Designing a minibinder against a C-type lysozyme inhibitor domain-containing protein

Target sequence: MARLVAFIAVLLTLTSYTAFADTHYKCVLTHSIQRPDGDDSAEVLNKDARVTDAGNTFTVSPDGMKTITSPELTDIIGQNNQPMKAGTANHLMYIHVQNSFVIANETEGYIYADCVKIDTK

Starting binder, 89 residues: DEDVEEEFKKLKKIVRKLFKDGDFSIKELLKILKMIQKLMKKLEKKAEKSGDEEEIMILKYMIFIAEQWYAMVALFAKEKEKEEKKKKQ

Structure prediction before any mutation:
């Protein structure tokens, strides 16, 4: 009885934590500038930028000091049935696609790409 | 070659205009989505056939940008559909 109860309690603790746990990433942050006549430019700002994916929102830290949180995202089906999430707030577009997170307007974009999960153990 | 670069530049102008004005019909937005899909397929095929790592990197960047355009236009189309549903009430 006592051993079974302890085993169940451990299982419940693990499932509760993993069910609501955010996913943390280390990403390469690129600043993109898009020009109407072509000649886009891109500059890597930080190779160790952090992103936290909470499912329907994400939070980025471009410089390790400030954070920016997306609005509630809408599920969108991309090309080849690729799941994507997108939303808008304050004249910015917020996009989560594959392992990339984007905050952009019509002229600039902040792209968090090449994201690798960081320790959840 | 000049085909995918020209299509990419053309779509960039359309997407910038959409972001600036936002006065596109659902039919126009769906047409833009189809144009983006067609471009992405061309870019993917070109990247698969390339043996040049630098060319592959450039093509993957263009595909990634086109994915962003797709998400943006799809979101606008979804919002436009909601507006038209409410007007029918």
């Amino acid at each position: 009885m006592a051993r079974l109860v302890a085993f169940i309690a451990v299982l419940l603790t693990l499932t509760s934590y993993t069910a609501f746990a955010d996913t943390h990433y280390k990403c390469v942050l690129t600043h993109s500038i898009q020009r109407p006549d072509g000649d886009d430019s891109a500059e890597v700002l930080n190779k160790d930028a952090r992103v936290t994916d909470a499912g329907n929102t994400f939070t980025v830290s471009p410089d390790g000091m400030k954070t920016i949180t997306s609005p509630e995202l809408t599920d969108i089906i991309g090309q080849n049935n690729q799941p994507m999430k997108a939303g808008t707030a304050n004249h910015l577009m917020y996009i989560h696609v594959q392992n990339s997170f984007v905050i952009a307007n019509e002229t600039e974009g902040y792209i968090y790409a090449d994201c690798v999960k960081i320790d959840t153990k | 070659d000049e085909d995918v670069e020209e299509e990419f530049k053309k779509l960039k102008k359309i997407v910038r205009k959409l972001f600036k004005d936002g006065d596109f019909s659902i039919k126009e937005l769906l047409k833009i989505l189809k144009m983006i899909q067609k471009l992405m397929k061309k870019l993917e095929k070109k990247a698969e056939k390339s043996g040049d790592e630098e060319e592959i990197m450039i093509l993957k960047y263009m595909i990634f940008i086109a994915e962003q355009w797709y998400a943006m236009v799809a979101l606008f189309a979804k919002e436009k559909e909601k507006e038209e549903k409410k007007k029918k009430q």

The site lies mostly on the target's strands, where M84, M93, I95, V102 and I111 offer nonpolar surface, bordered by loops that include Q34 to D40 and N105 to T107. The binder's third helix lies against the strands, its first helix reaches the loops, and its second meets target Q79. Every structure and outcome here is computed rather than measured, so effects on binding are informed guesses.

Each round mutates the binder and compares the result with the reference, the best design up to that point.

Round 1. What does F76Y do to binding?

Prediction: It leaves binding about unchanged. Binder F76, in the third helix, rests against target M93. Tyrosine keeps the aromatic ring, which may explain the tolerance, but the variant cannot be placed on the target reliably, so the role of its hydroxyl is unknown. F76 stays.

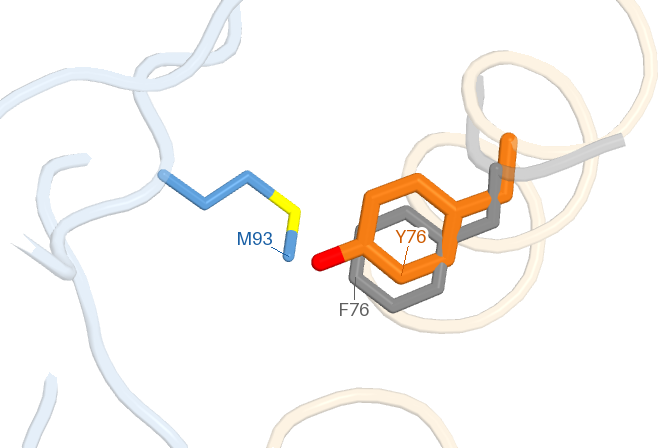
F76Y beside target M93, with the old side chain gray, the new one orange and target residues blue, as in all the close-ups. Here and below, any dashes link polar atoms that lie close in one sampled model; some don't hold up in repeat predictions, and the text doesn't count them.

Round 2. With R16T and F64Y together, is the binder stronger or weaker than the reference?

Prediction: Weaker. Binder R16, in the first helix, hydrogen-bonds to the backbone of target Q34 and E106 and lies against P36. Binder F64, in the third, covers target S100, V102 and I111. Threonine may be too short to reach the loops, and tyrosine may bring a hydroxyl into nonpolar surroundings. The variant's placement is uncertain and neither mutation can be singled out. Both are dropped.

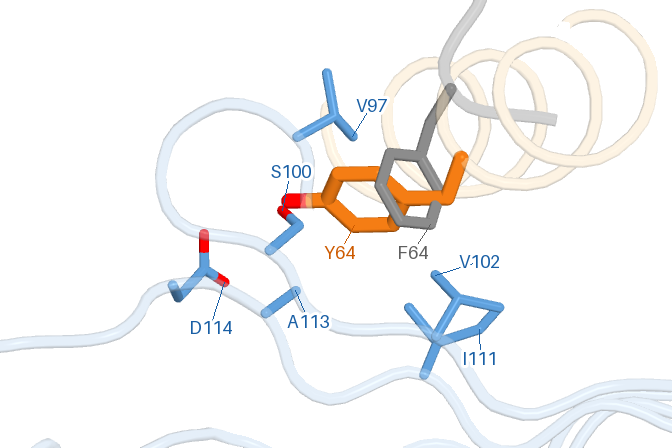
F64Y with target S100, V102 and I111 among the surrounding residues.

Round 3. Should the pair F19Y and I36S be avoided?

Prediction: Not necessarily; it is about neutral. Binder F19, in the first helix, lies against target M93, N105 and E106, while binder I36, in the second, has no lasting contact with the target. Keeping a ring at 19 may be enough, though there is no dependable model of the new contacts. The reference stands.

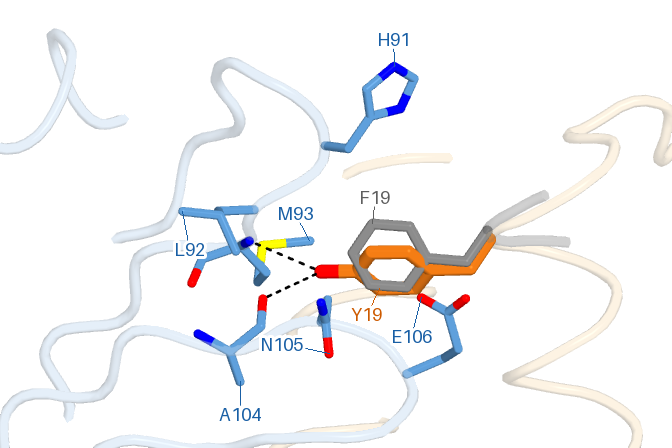
F19Y near target M93, N105 and E106.

Round 4. If we swap in F64H and E67V, does the binder hold onto the target any differently?

Prediction: Not really; the hold is much the same, although the binder shifts position. In the third helix, H64 keeps target I111 and adds A113, but no longer packs against S100 and V102. Binder E67 only grazes target Q82, M84 and V97, and V67 is just as loosely placed near V97, S100 and V102.

Binder Y61 trades its hydrogen bond to target S32 for packing on A42, binder Y70 moves from target G78 to M84, and binder Q68 gains target A104. Gains and losses plausibly cancel, and neither mutation is kept.

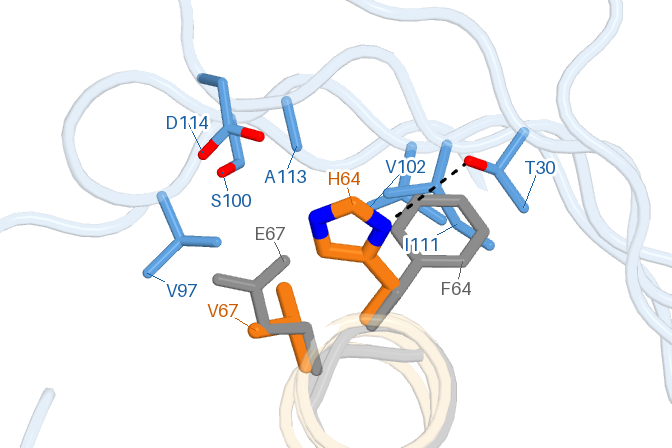
F64H and E67V, with the old binder laid onto the new pose, near target V97, S100, V102, I111 and A113.

Round 5. Do F19N and M72N bring about stronger binding than the reference?

Prediction: No, binding weakens. Binder F19 and M72 converge on target M93 from the first and third helices. Two small polar amides would probably cover that methionine poorly, which fits the tolerance of a ring at 19 in round 3. The new arrangement is uncertain, and the loss belongs to the pair. Both are discarded.

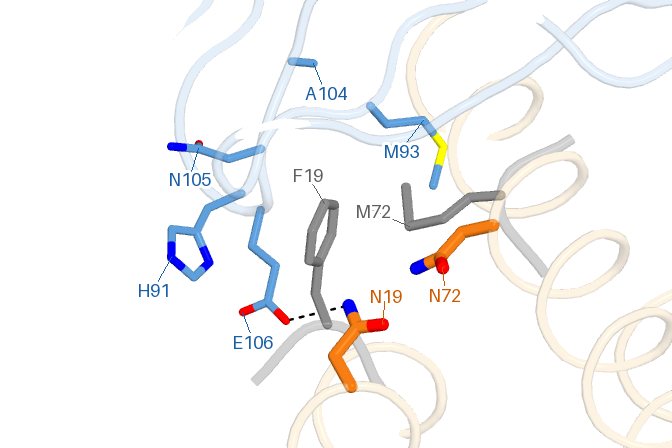
F19N and M72N around target M93, N105 and E106.

Round 6. How does Y70H affect binding?

Prediction: It impairs binding. Binder Y70, in the third helix, lies on target G78. Glycine has no side chain, so a broad ring can settle close to its backbone. Histidine's smaller, more polar ring may do this less well, although no trustworthy pose is available to confirm it. Y70 stays.

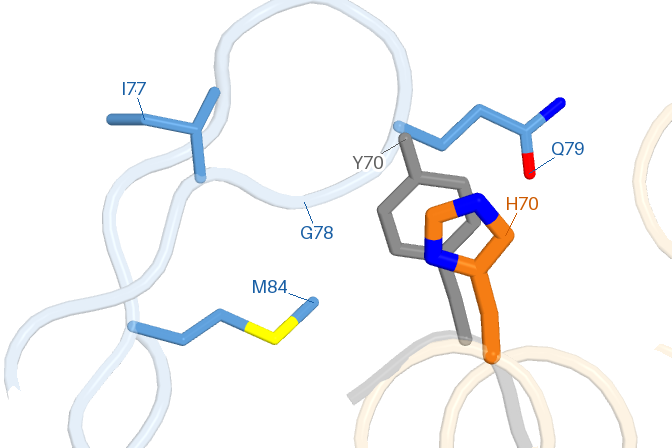
Y70H near target I77, G78, Q79 and M84.

Round 7. Is the L75Q variant a stronger binder than the reference, or a weaker one?

Prediction: A weaker one. Binder L75, in the third helix, sits among target T74, I76, A86, G87 and M93. The variant's contacts cannot be modelled with confidence, but this largely nonpolar patch probably offers little to repay a glutamine amide for the water it would shed. The mutation is dropped.

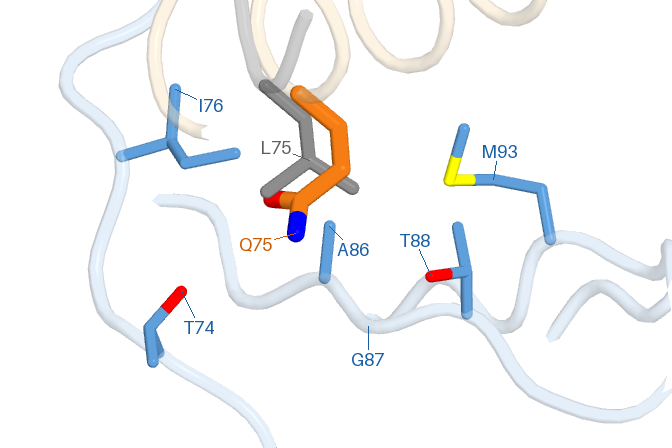
L75Q among target T74, I76, A86, G87 and M93.

Round 8. Should E67N be avoided?

Prediction: No, it boosts binding. Where binder E67 only brushes target Q82, M84 and V97, N67 forms a hydrogen bond with Q82. The shorter, neutral amide seems to suit this spot, pairing with a polar neighbour while removing a charge from beside nonpolar side chains. E67N enters the reference.

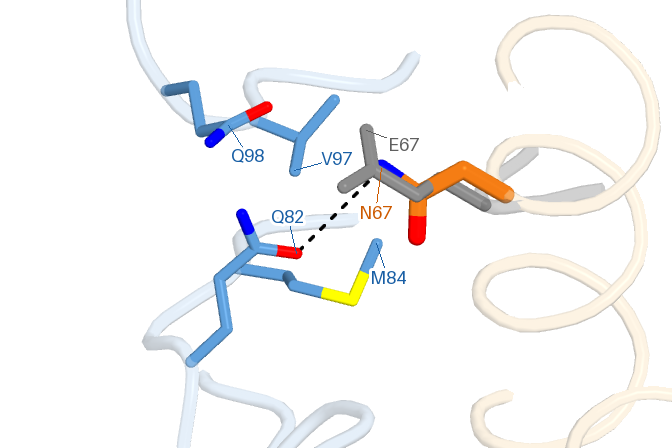
E67N near target Q82, M84 and V97.

Round 9. With L75Y swapped in, does the binder's hold on the target change?

Prediction: Yes, it holds on better. In the current reference, binder L75 touches target T74, I76, A86 and G87. Tyrosine gives up I76, keeps the others and extends to T88 and M93. The gain comes despite binder I65 losing target Q34 and binder A71 losing target M84. Taken with L75Q, this suggests the patch rewards a broad, mostly nonpolar side chain. L75Y is carried forward.

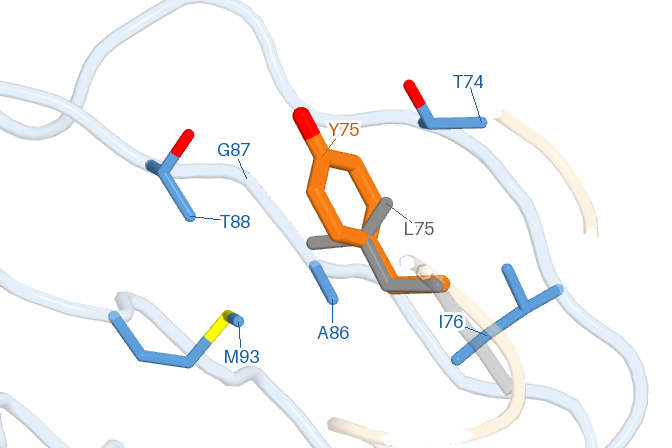
L75Y with target T74, A86, G87, T88 and M93.

Round 10. Do K41R and Q68V give stronger binding than the reference?

Prediction: Yes, stronger binding results. Binder position 41, in the second helix, only skims target Q79 as either lysine or arginine. Position 68, in the third, packs against target V102 before and after, but valine makes this a meeting of nonpolar groups. Binder F64 also gains target V102, binder M72 gains target I95, and binder K12 hydrogen-bonds to the backbone of target G38.

A better fit on the nonpolar strands is a plausible cause, though neither mutation is tested alone. Both are kept.

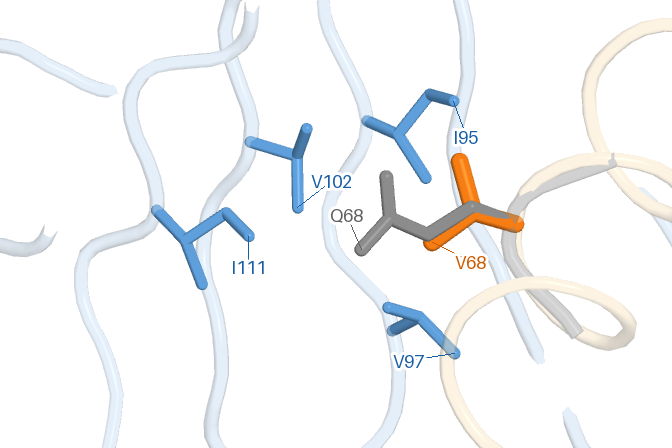
Q68V facing target I95, V97, V102 and I111.

Round 11. What do K20R and W69Y do to binding?

Prediction: They enhance binding. Binder K20, in the first helix, has no stable target contact, and R20 just reaches target E106. In the third helix, binder W69 grazes target Q34, and Y69 grazes both Q34 and E106. A positive charge and a hydroxyl could suit that acidic neighbour, but contacts this faint do not clearly explain the gain.

The first helix also rearranges its contacts. Binder K12 now packs against target Q34 and P36, and binder V15 against target E106, while the backbone hydrogen bonds from K12 to target G38 and from R16 to target Q34 and E106 disappear. The pair joins the reference, with the credit undivided.

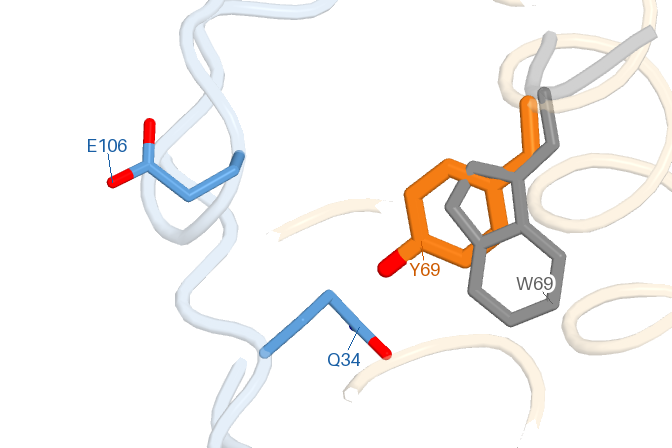
W69Y beside target Q34 and E106.

Round 12. Which better describes Y61H: a stronger binder than the reference, or a weaker one?

Prediction: Neither; it binds about equally. Binder Y61, in the third helix, hydrogen-bonds to target S32 and Q34. The shorter histidine makes only glancing contact with those residues and with A42 and I111. The bonds may add little because water can satisfy the same polar groups. Y61 stays.

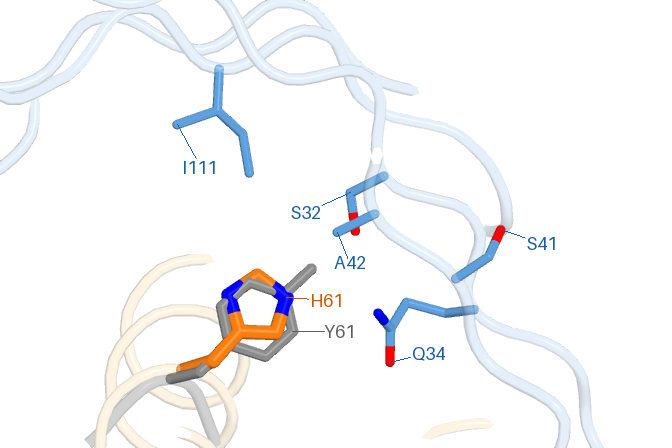
Y61H near target S32, Q34, A42 and I111.

Round 13. Should Y61H combined with I65M be avoided?

Prediction: Not necessarily; the combination is roughly neutral. Binder H61 again lacks tyrosine's hydrogen bonds, only brushing target S32, Q34 and I111. One helical turn along, M65 packs against target Q34 as I65 does, while binder K12 loses its packing there. Either nonpolar side chain seems adequate at 65. The reference is unchanged.

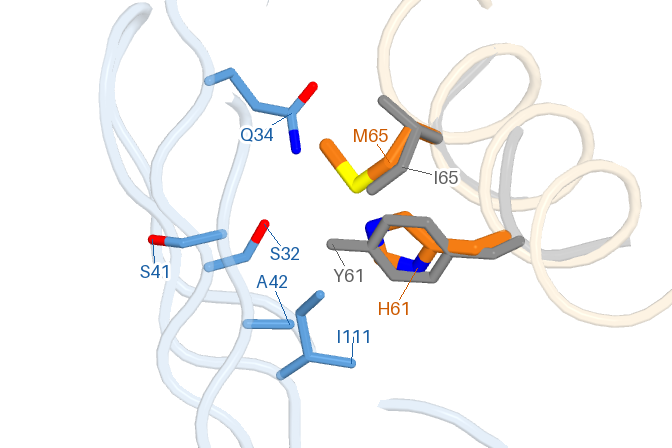
Y61H and I65M near target S32, Q34 and I111.

Round 14. If we swap in Y70F and A71L, does the binder hold on any differently?

Prediction: Yes, its hold is far weaker. Binder F70 keeps tyrosine's contact with target G78 and adds Q79. Next door, binder A71 touches target I95, whereas L71 also reaches M84 and V97. Binder M72 gains target A104, but binder F19 loses target M93 and binder Y75 loses target T74.

Extra bulk at 71 may prop the helix away from the strands and disturb packing farther along, although this round alone cannot separate the mutations. Both are discarded.

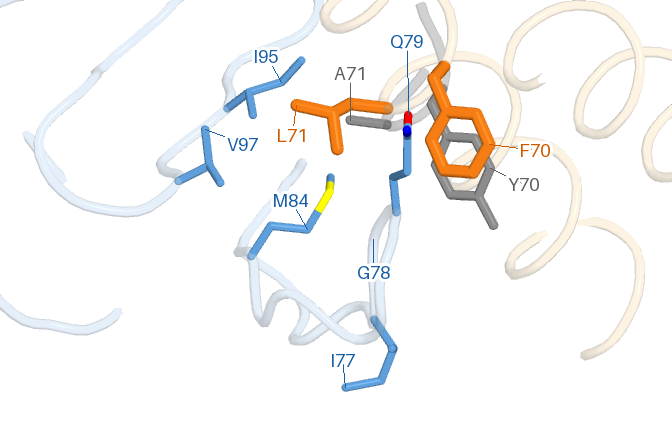
A71L and Y70F with target G78, Q79, M84, I95 and V97.

Round 15. Do D1P and K88N strengthen binding relative to the reference?

Prediction: No; binding roughly matches the reference. Binder position 1 is in the loop that begins the chain, and 88 is at the end of the third helix. Neither has a lasting target contact before or after, which probably explains the result. Binder Y61 picks up target A42 without evident benefit. Neither mutation is kept.

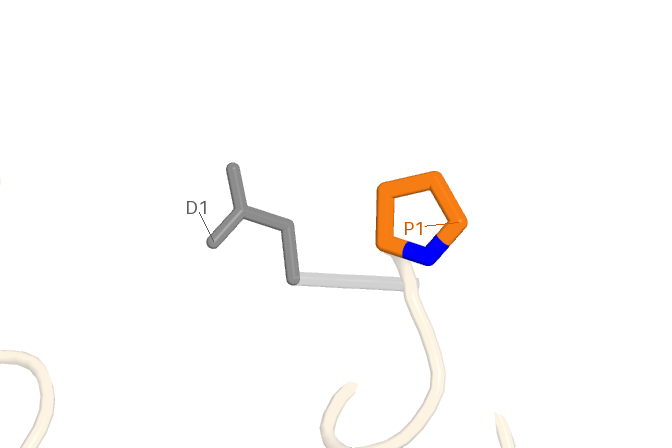
D1P, with no target residue close enough to be drawn.

Round 16. What does Y70F alone do to binding?

Prediction: It leaves binding essentially unchanged. Binder F70 lies on target G78 just as Y70 does, and binder Y61 gains target A42. Since histidine fares worse here, the six-membered ring appears to matter more than the hydroxyl. The result also points to A71L, by itself or in combination with Y70F, as the source of the large drop in round 14. Y70 stays.

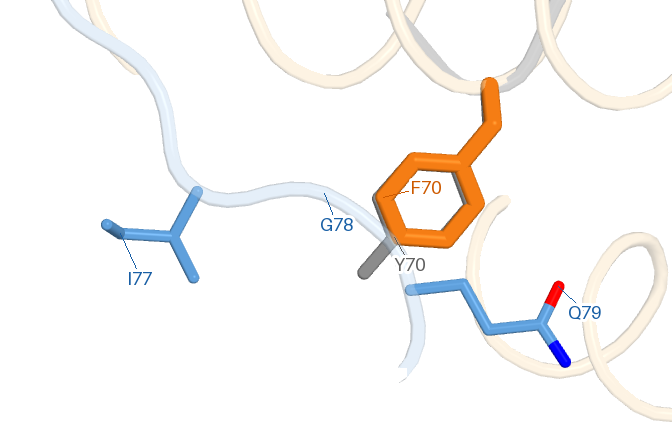
Y70F near target I77, G78 and Q79.

Round 17. Is the binder with only D1P stronger or weaker than the reference?

Prediction: Neither; it binds about equivalently. Like aspartate, proline at the start of the binder stays clear of the target. Binder Y61 gains target A42 and binder K12 loses target P36, with no apparent net effect. The reference stands.

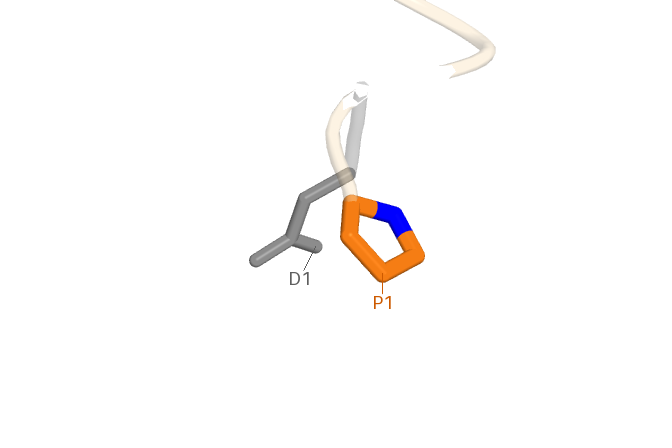
D1P, too far from the target for any of its residues to appear.

The best design overall is the one from round 11, carrying K20R, K41R, E67N, Q68V, W69Y and L75Y. It is predicted to bind far better than the starting binder, and its interface is modelled with confidence.

Final binder: DEDVEEEFKKLKKIVRKLFRDGDFSIKELLKILKMIQKLMRKLEKKAEKSGDEEEIMILKYMIFIANVYYAMVAYFAKEKEKEEKKKKQ

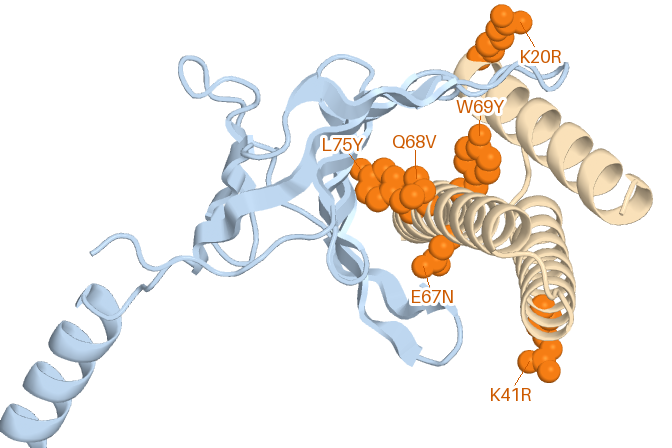
The final complex, with the target pale blue, the binder pale orange and side chains that differ from the start as orange spheres.

For this target, the predictions favor a third helix that lays well-fitted, mostly nonpolar side chains on the strands. Binder position 75 does best with tyrosine, spanning target T74, A86, G87, T88 and M93, and position 70 wants tyrosine or phenylalanine over target G78. Alanine suits 71 against target I95, and valine at 68, introduced alongside K41R, matches target V102. Binder F64 covers target V102 and I111, while binder F19, M72 and F76 gather around target M93.

Around this core, the predictions favor asparagine over glutamate at binder position 67, although its hydrogen bond to target Q82 is not among the final model's steady contacts. Binder K12 forms a salt bridge with target D40, binder R16 lies against target E106, and R20 and Y69 help as a pair. Binder Q37 and M40 meet target Q79, and binder K78 bonds to the backbone of target D75, but these go unmutated. Positions 61 and 65 tolerate the changes tried, as do the chain ends.

The predictions argue against glutamine at 75, histidine at 70, the pairs F19N with M72N and R16T with F64Y, and above all leucine at 71, tested only with Y70F, where added contacts accompany much weaker modelled binding.